# Shaping a minibinder against a bacterial four helix bundle

The target, a four helix bundle protein from Gammaproteobacteria: MAASLTRRYEHRKEIGVERDSLILYAKIEALFFQVYPTFKSYPKSETHGLCRRIKDMFISLLEAVGQAKEVASKRKLYLQQAAGYIQNIVSMFRLSRHQRYISRGFFEQLDIKITEIKKILVGFMRSVSRTRQTP

The starting minibinder, 91 residues long: KKKSFEDLQKKFLELIKDEDDDVQFGMAILFSADFKTYFEDNEEEFQDEKKRDKALEKFGKKMEKKYGDGEFKKLYDKSKKILLKANKEVN

Predicted structure:
Amino acid sequence: MAASLTRRYEHRKEIGVERDSLILYAKIEALFFQVYPTFKSYPKSETHGLCRRIKDMFISLLEAVGQAKEVASKRKLYLQQAAGYIQNIVSMFRLSRHQRYISRGFFEQLDIKITEIKKILVGFMRSVSRTRQTP
Amino acid sequence: KKKSFEDLQKKFLELIKDEDDDVQFGMAILFSADFKTYFEDNEEEFQDEKKRDKALEKFGKKMEKKYGDGEFKKLYDKSKKILLKANKEVN
């Protein structure tokens, strides 16, 4: 009986992990697609500078979310890494705004999407951090 | 100025250290990063104690608009209280 309840709890937890990770991945990917065309407006001097850094941070963020889905034993660690990449992306957007590569209005739109992503990430971490519960 | 922000952020992170991991995580993501952005955009207002308190109140209103409803309200309310406490302790 205890083993049966444990297996049902693990199954429900994995369903939640899959849902949360898929939603989070989709939101990040959509934001990346929205941002990607704006790199054409950056100076060519930034192609291997700020533009490369932003692209690398988005790729790393997507990889961390994927690893959090796939590697249960390090799920917390990968979600913490994802948080770090999000913070770096925000810093790069702030620099982009300061350099006027993107408008203040566009930055505010990005901030709305980032806030949504942060909320989903926090919810995912809360789900991962709960101790095993007996129904 | 930058040192003052770093002292405040360090104190904030110190004060949340005893919270559960998910609470620390949420406070760090929802407040530390957003506060860094707000502070850097409003550095002059953080130079004077009276202006600083007003600037923190404005920051609190912005964060309430972002996070203060629904499932994140308790996290936001606690983060705001701790940030205000950290600000008092670094002055």

The target site is helical, with a nonpolar patch (L79, A83, L121, V122, M125) bordered by charged residues, including K76, R94, R97, D111, K118, K119 and R126. The binder meets it with helix 2, part of helix 3 and a loop.

All structures and binding changes here are computed from predicted interfaces, not measured. Each candidate is built on the current lead, the best design so far. Residues belong to the binder unless marked as the target's.

## 1. D21->K + A33->L

D21 forms a salt bridge with target K76, while A33 grazes target Q87 and K118. Is this candidate likely to gain or lose affinity?

It is predicted to lose affinity, and its position on the target becomes uncertain. Lysine may repel target K76, and leucine may crowd a close approach.

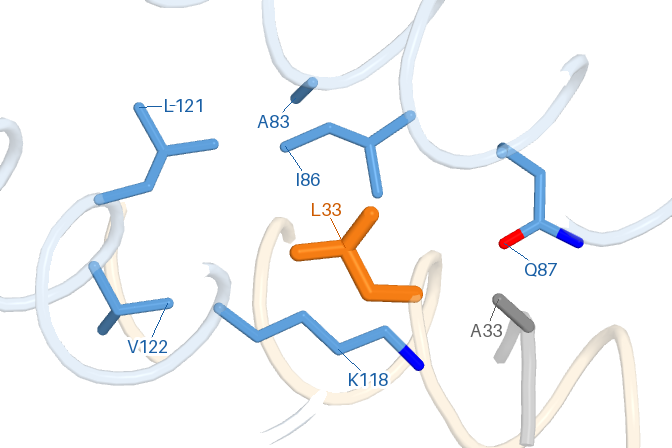
A33->L near target Q87 and K118, with the old side chain gray, the new one orange and target residues blue. Only one of the repeated predictions is pictured each time, with dashes for its possible hydrogen bonds; the text counts only contacts that most of the models share.

## 2. F25->R + D34->Q + Y67->K

F25 sits in the nonpolar patch, D34 pairs with target K118 near target D111, and Y67 rests against target T115 and K119. Do these replacements raise affinity?

No, predicted affinity falls sharply, and no reliable bound arrangement emerges. Putting a charge in the nonpolar patch is a plausible cause, though a salt bridge and a second aromatic ring also go.

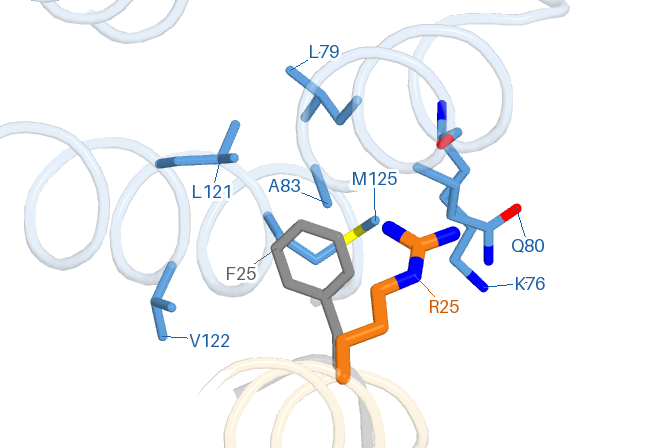
F25->R, overlaid on the earlier pose, near target L79, A83 and M125.

## 3. D21->N + I29->M + L75->N

D21 pairs with target K76, I29 lies against target A83 and K118, and L75 skims target V122. Would you regret ordering this candidate?

Probably; modelled binding gets much worse. The binder cannot be placed with confidence, perhaps because it loses both a charge pair and isoleucine's branched shape.

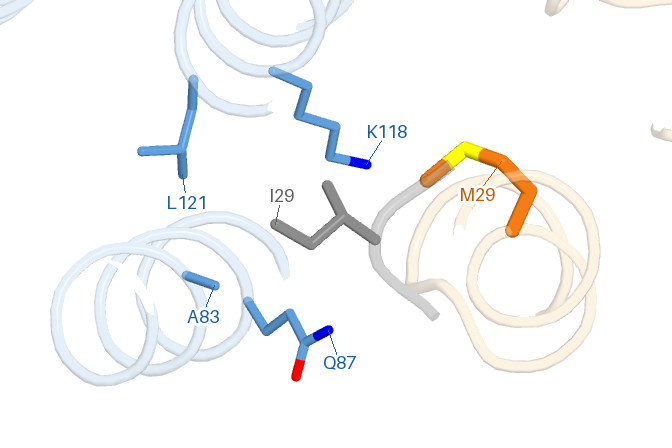
I29->M, overlaid on the earlier pose, near target A83 and K118.

## 4. L8->I + T37->N + F72->Y

L8 has no lasting target contact, T37 touches target R94, and F72 covers target K119 and V122. Should affinity rise or fall?

It is predicted to rise greatly, making this the current lead. N37 still touches target R94, while Y72 keeps the ring's packing and hydrogen-bonds to the backbone of target K119. I29 gains a backbone hydrogen bond with target K118, and D41 a hydrogen bond to target H98. These bonds may explain the gain, but no single replacement can claim it.

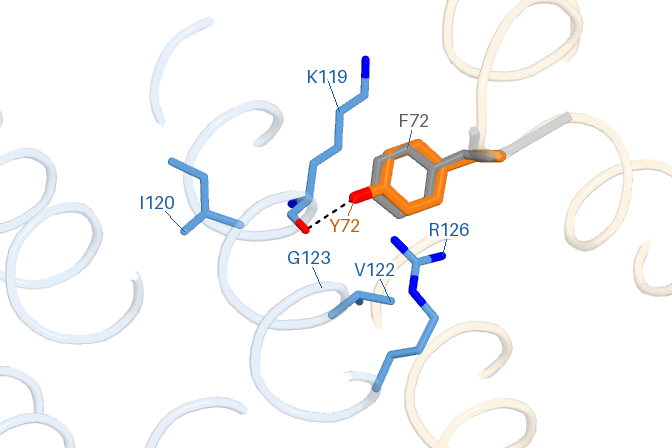
F72->Y beside target K119, V122 and G123.

## 5. L83->I + N87->L

Both positions lie in helix 4, without steady target contact. Is this a gain-of-affinity pair?

No, computed affinity drops steeply. Neither new residue engages the target, yet L30 loses its packing against target K118 and V122, I29 loses its backbone hydrogen bond, and K66 approaches the like-charged target K118. Helix 4 may influence how the binding helices sit.

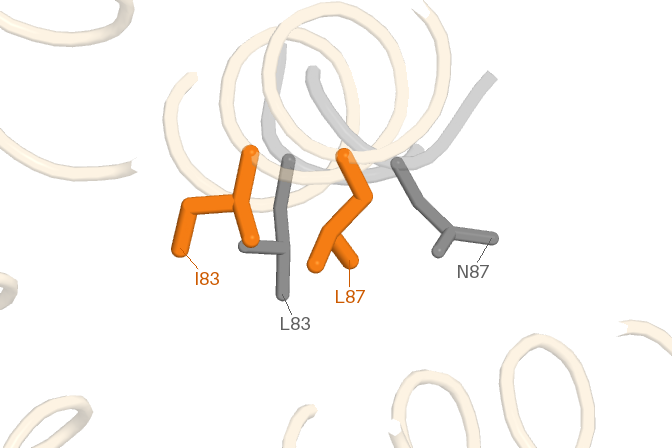
L83->I + N87->L, with no target residue close enough to draw.

## 6. D22->S + F25->L + Y67->R

D22 touches target R126 and S129, F25 fills the nonpolar patch, and Y67 meets target T115 and K119. Would ordering this be a disappointment?

Probably; predicted binding is far weaker, with no dependable placement. Leucine may underfill the patch, and arginine may be unwelcome beside target K119.

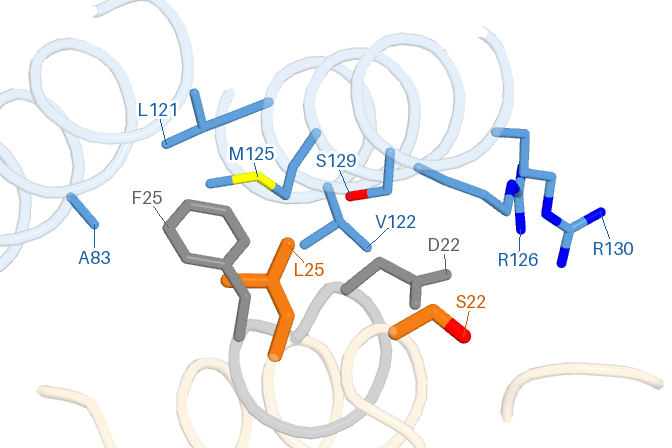
D22->S + F25->L, overlaid on the earlier pose, near target V122, M125 and R126.

## 7. L84->E + N87->L

Neither of these helix 4 residues holds on to the target. Is affinity likely to grow or shrink?

It is expected to shrink greatly. The new side chains stay off the interface, D41 loses its bond to target H98, and D34 nears the like-charged target D111. These small shifts hardly explain so large a loss.

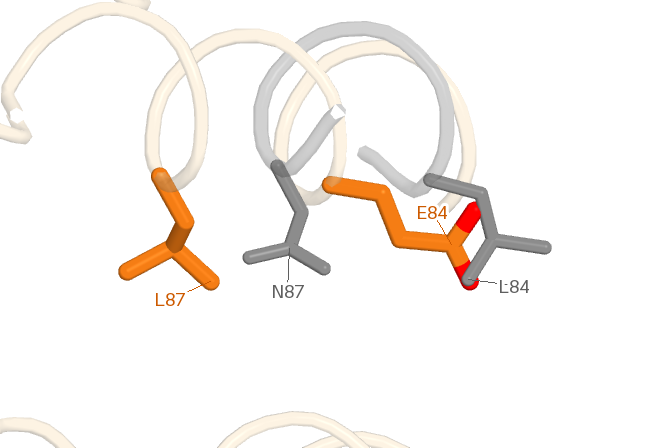
L84->E + N87->L, with no target residue within drawing range.

## 8. K3->L + S32->M + N91->Q

K3 and N91 lie at the binder's ends and S32 in helix 2, all without regular target contact. Does this combination improve affinity?

Yes, predicted affinity improves, and this becomes the current lead. The new residues remain off the interface, but I29 now reaches target L121 and V122, while D41 lets go of target R97 and H98. Closer nonpolar packing may outweigh those polar losses.

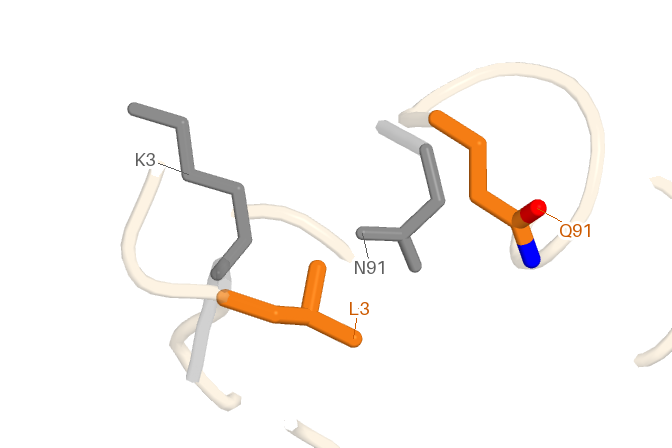
K3->L + N91->Q, too far from the target for its residues to appear.

## 9. A28->N + K74->E

A28 in helix 2 and K74 in helix 4 have no consistent target partner. Would you regret this order?

No, modelled binding improves, and the candidate becomes the current lead. Neither replacement gains a partner, and I29 loses contact with target V122, so the contacts leave the gain unexplained.

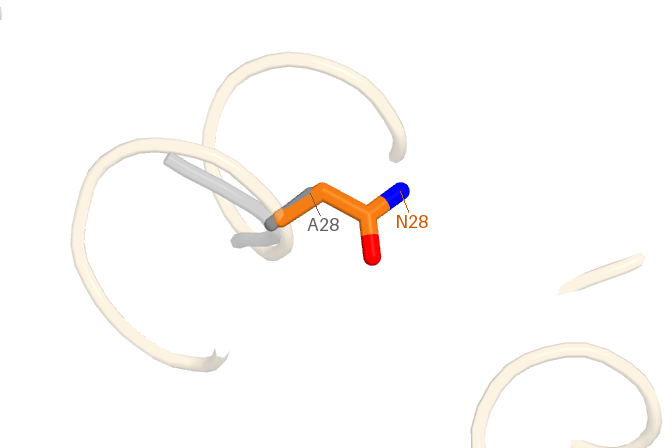
A28->N, with no target residue near enough to show.

## 10. L30->F + N37->T + Y72->W

L30 lies against target K118, K119 and V122. N37 has a backbone hydrogen bond with target R94, and Y72 bonds to the backbone of target K119 and G123. Which way should affinity move?

Sharply down, by prediction. F30 keeps the same partners, but T37 and W72 pack without those hydrogen bonds, W72 also reaching target R126. Lost bonds or added bulk may be responsible, despite new polar contacts from D41 and K66.

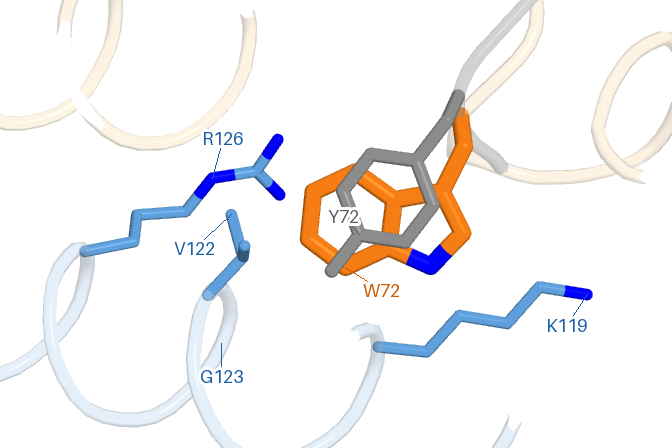
Y72->W beside target K119, V122 and R126.

## 11. D21->Q + D22->S + E71->H

D21 pairs with target K76, D22 touches target M125, R126 and S129, and E71 brushes target R126. Is this a gain-of-affinity set?

No, predicted affinity is much lower, and the bound geometry is unresolved. Removing acidic side chains probably weakens attraction to this basic part of the target.

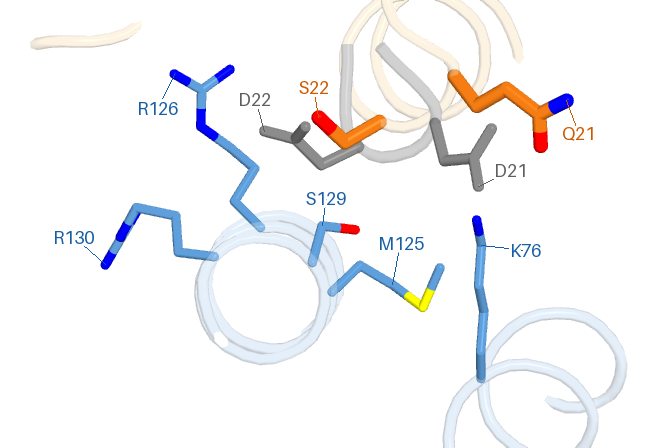
D21->Q + D22->S near target K76, R126 and S129.

## 12. D22->W + F31->T + D77->E + N87->L

D22 rests against target M125, R126 and S129, while the other positions lack steady contacts. Is this an order to regret?

No, computed binding improves, giving a new current lead. W22 keeps those partners and adds target V122. D41 regains its salt bridge to target R97, and K66 its backbone hydrogen bond with target K119, which L30 stops touching. Tryptophan may extend the nonpolar contact, but its contribution is not isolated. N87->L, present in two earlier losers, is tolerated in this company.

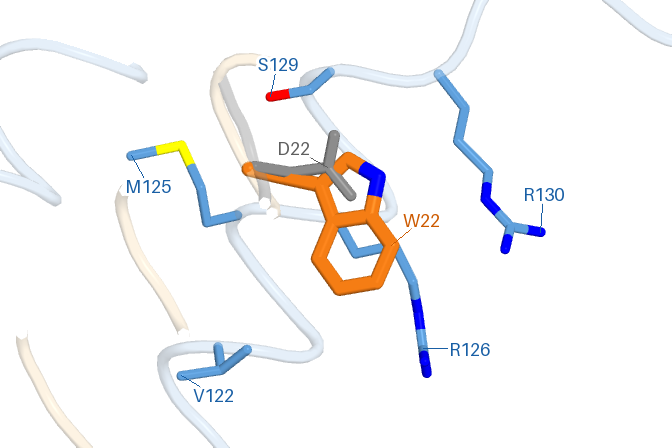
D22->W beside target V122, M125, R126 and S129.

## 13. F25->R + K66->R

F25 occupies the nonpolar patch. K66 forms a salt bridge with target D111 and also contacts target T115 and K119. Is a gain or a loss more likely?

A large loss is predicted. R66 preserves lysine's contacts, whereas R25 disengages from the target and D21 loses its bridge to target K76. This points to F25->R, since the patch offers little to compensate for burying a charge.

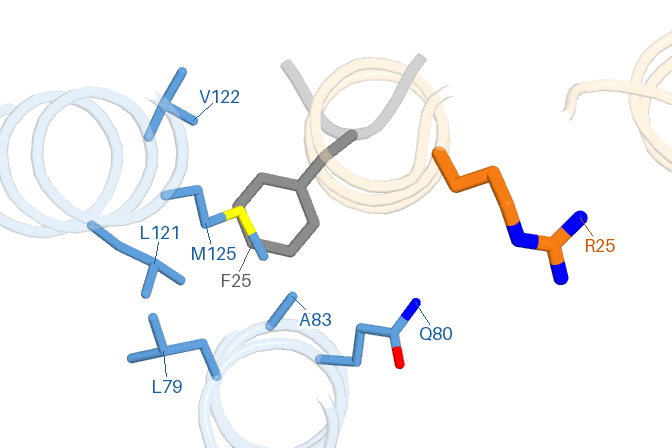
F25->R near target L79, A83, L121 and M125.

## 14. A33->S + K66->E + L75->G

A33 lightly touches target Q87 and K118, K66 pairs with target D111, and L75 grazes target V122. Do these replacements strengthen binding?

No, modelled binding weakens greatly, and the binder shifts. S33 meets target Q87, E66 faces the like-charged target D111, and D21 loses its salt bridge. W22 leaves target V122 and R126 for target K76, L79 and Q80. Charge repulsion is a likely contributor, and glycine may loosen helix 4.

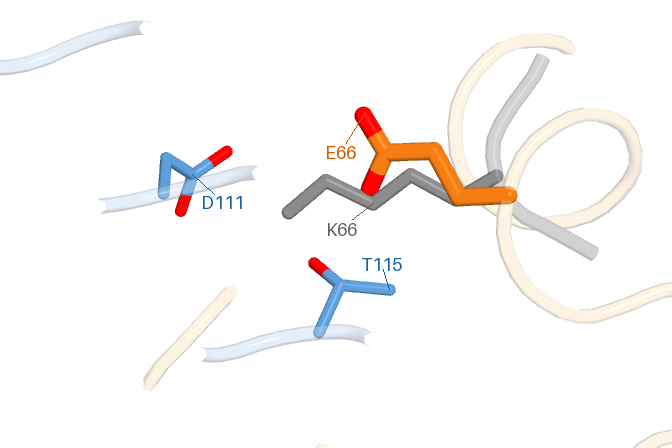
K66->E beside target D111 and T115.

## 15. W22->D + Y72->F

W22 covers target V122, M125, R126 and S129, and Y72 hydrogen-bonds to the target backbone. Would you regret ordering these reversions?

Not really; predicted binding is about the same, and the current lead stays. D22 keeps all those partners except target V122, and F72 lies against target K119, V122 and R126. Unless the changes offset each other, neither tryptophan nor the tyrosine hydroxyl is essential, which cautions against crediting them with the earlier gains.

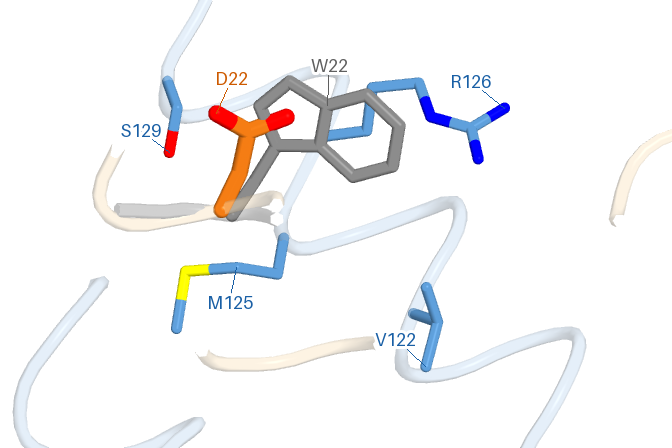
W22->D beside target V122, M125 and R126.

## 16. W22->Q + G26->S + K66->E

W22 borders the nonpolar patch, G26 just reaches target V122, and K66 pairs with target D111. Should affinity climb or drop?

It is predicted to drop steeply, with no trustworthy placement. Repulsion between E66 and target D111 is again a suspect, and serine may not fit where glycine does.

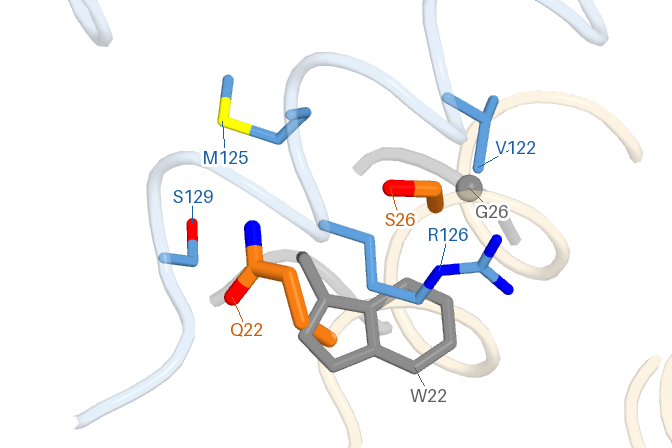
W22->Q + G26->S, overlaid on the earlier pose, near target V122 and M125.

## 17. W22->Y + L30->V + D34->W

W22 and L30 both touch target V122. L30 also lies along target K118, whose charge D34 balances. Does this candidate gain affinity?

No, computed affinity is far lower, and the binding mode is uncertain. Shortening L30 while swapping a salt bridge for a bulky ring may spoil the fit around target K118.

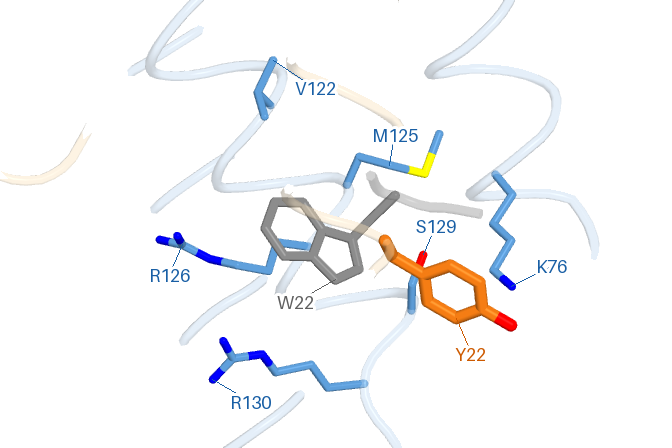
W22->Y, overlaid on the earlier pose, near target M125 and R126.

## 18. W22->D + G26->I + N37->Q + Y67->W

W22 and, faintly, G26 touch target V122. N37 hydrogen-bonds to target Q87 and R94, and Y67 rests on target T115 and K119. Would this order disappoint?

Probably; predicted binding is much worse, and no convincing complex emerges. Aspartate at position 22 is tolerated in earlier designs, so suspicion falls on the enlarged side chains at 26, 37 and 67.

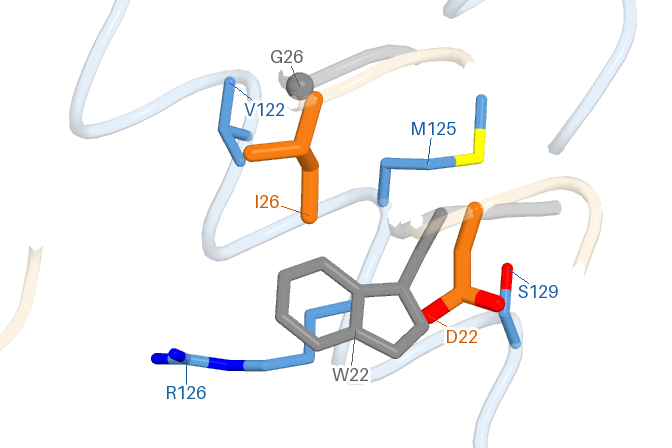
W22->D + G26->I, overlaid on the earlier pose, near target V122 and R126.

## 19. N37->E + E40->D + K66->Q

N37 bonds to target Q87 and R94, E40 pairs with target R94, and K66 with target D111. Is affinity likely to be gained or lost?

A large loss is expected. E37 forms a salt bridge with target R94 but gives up asparagine's hydrogen bonds, and the shorter D40 scarcely reaches that arginine. Q66 hydrogen-bonds to target T115 but has no charge for target D111. The new contacts apparently cannot repay these losses.

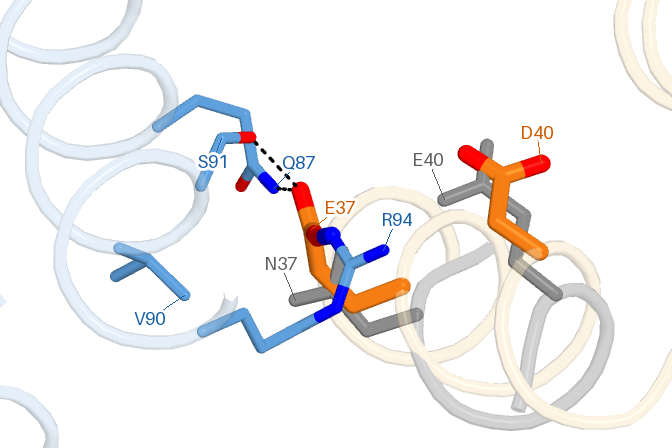
N37->E + E40->D near target Q87 and R94.

## What this target wants

The best design is candidate 12, which also carries the replacements from candidates 4, 8 and 9 and is predicted to bind far better than the start.

Its sequence: KKLSFEDIQKKFLELIKDEDDWVQFGMNILTMADFKNYFEDNEEEFQDEKKRDKALEKFGKKMEKKYGDGEYKELYEKSKKILLKALKEVQ

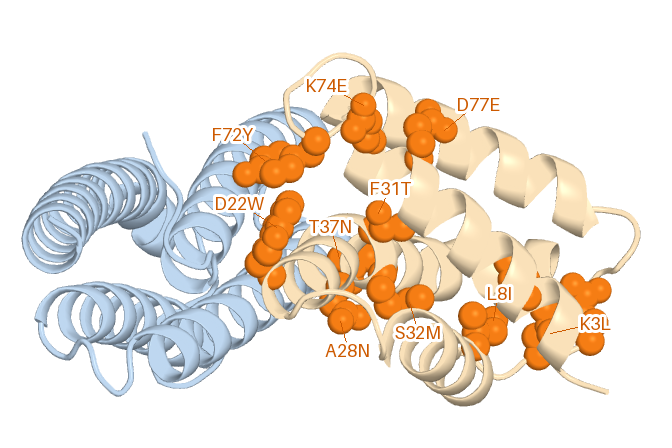
The final complex, with the target pale blue, the binder pale orange and side chains that differ from the start as orange spheres.

The predictions favor a nonpolar center on helix 2, with phenylalanine at 25 in the target's patch and aliphatic I29 and L30 along target K118. Aromatic rings at 67 and 72 flank target K119. Tyrosine or phenylalanine appears acceptable at 72, as does tryptophan or aspartate at 22.

Around that center, they favor complementary charges: D21 for target K76, D34 for target K118, E40 and D41 for the target's R94 and R97 region, E71 for target R126, and a positive residue at 66 for target D111. N37 adds hydrogen bonds to target Q87 and R94.

Because replacements come in groups, each preference is an inference. The predictions argue against a charge at 25, an acidic or neutral residue at 66, larger side chains at 26 and 33, and stripping acids from the rim. They also favor care in helix 4, where replacements away from the target accompany both gains and large losses.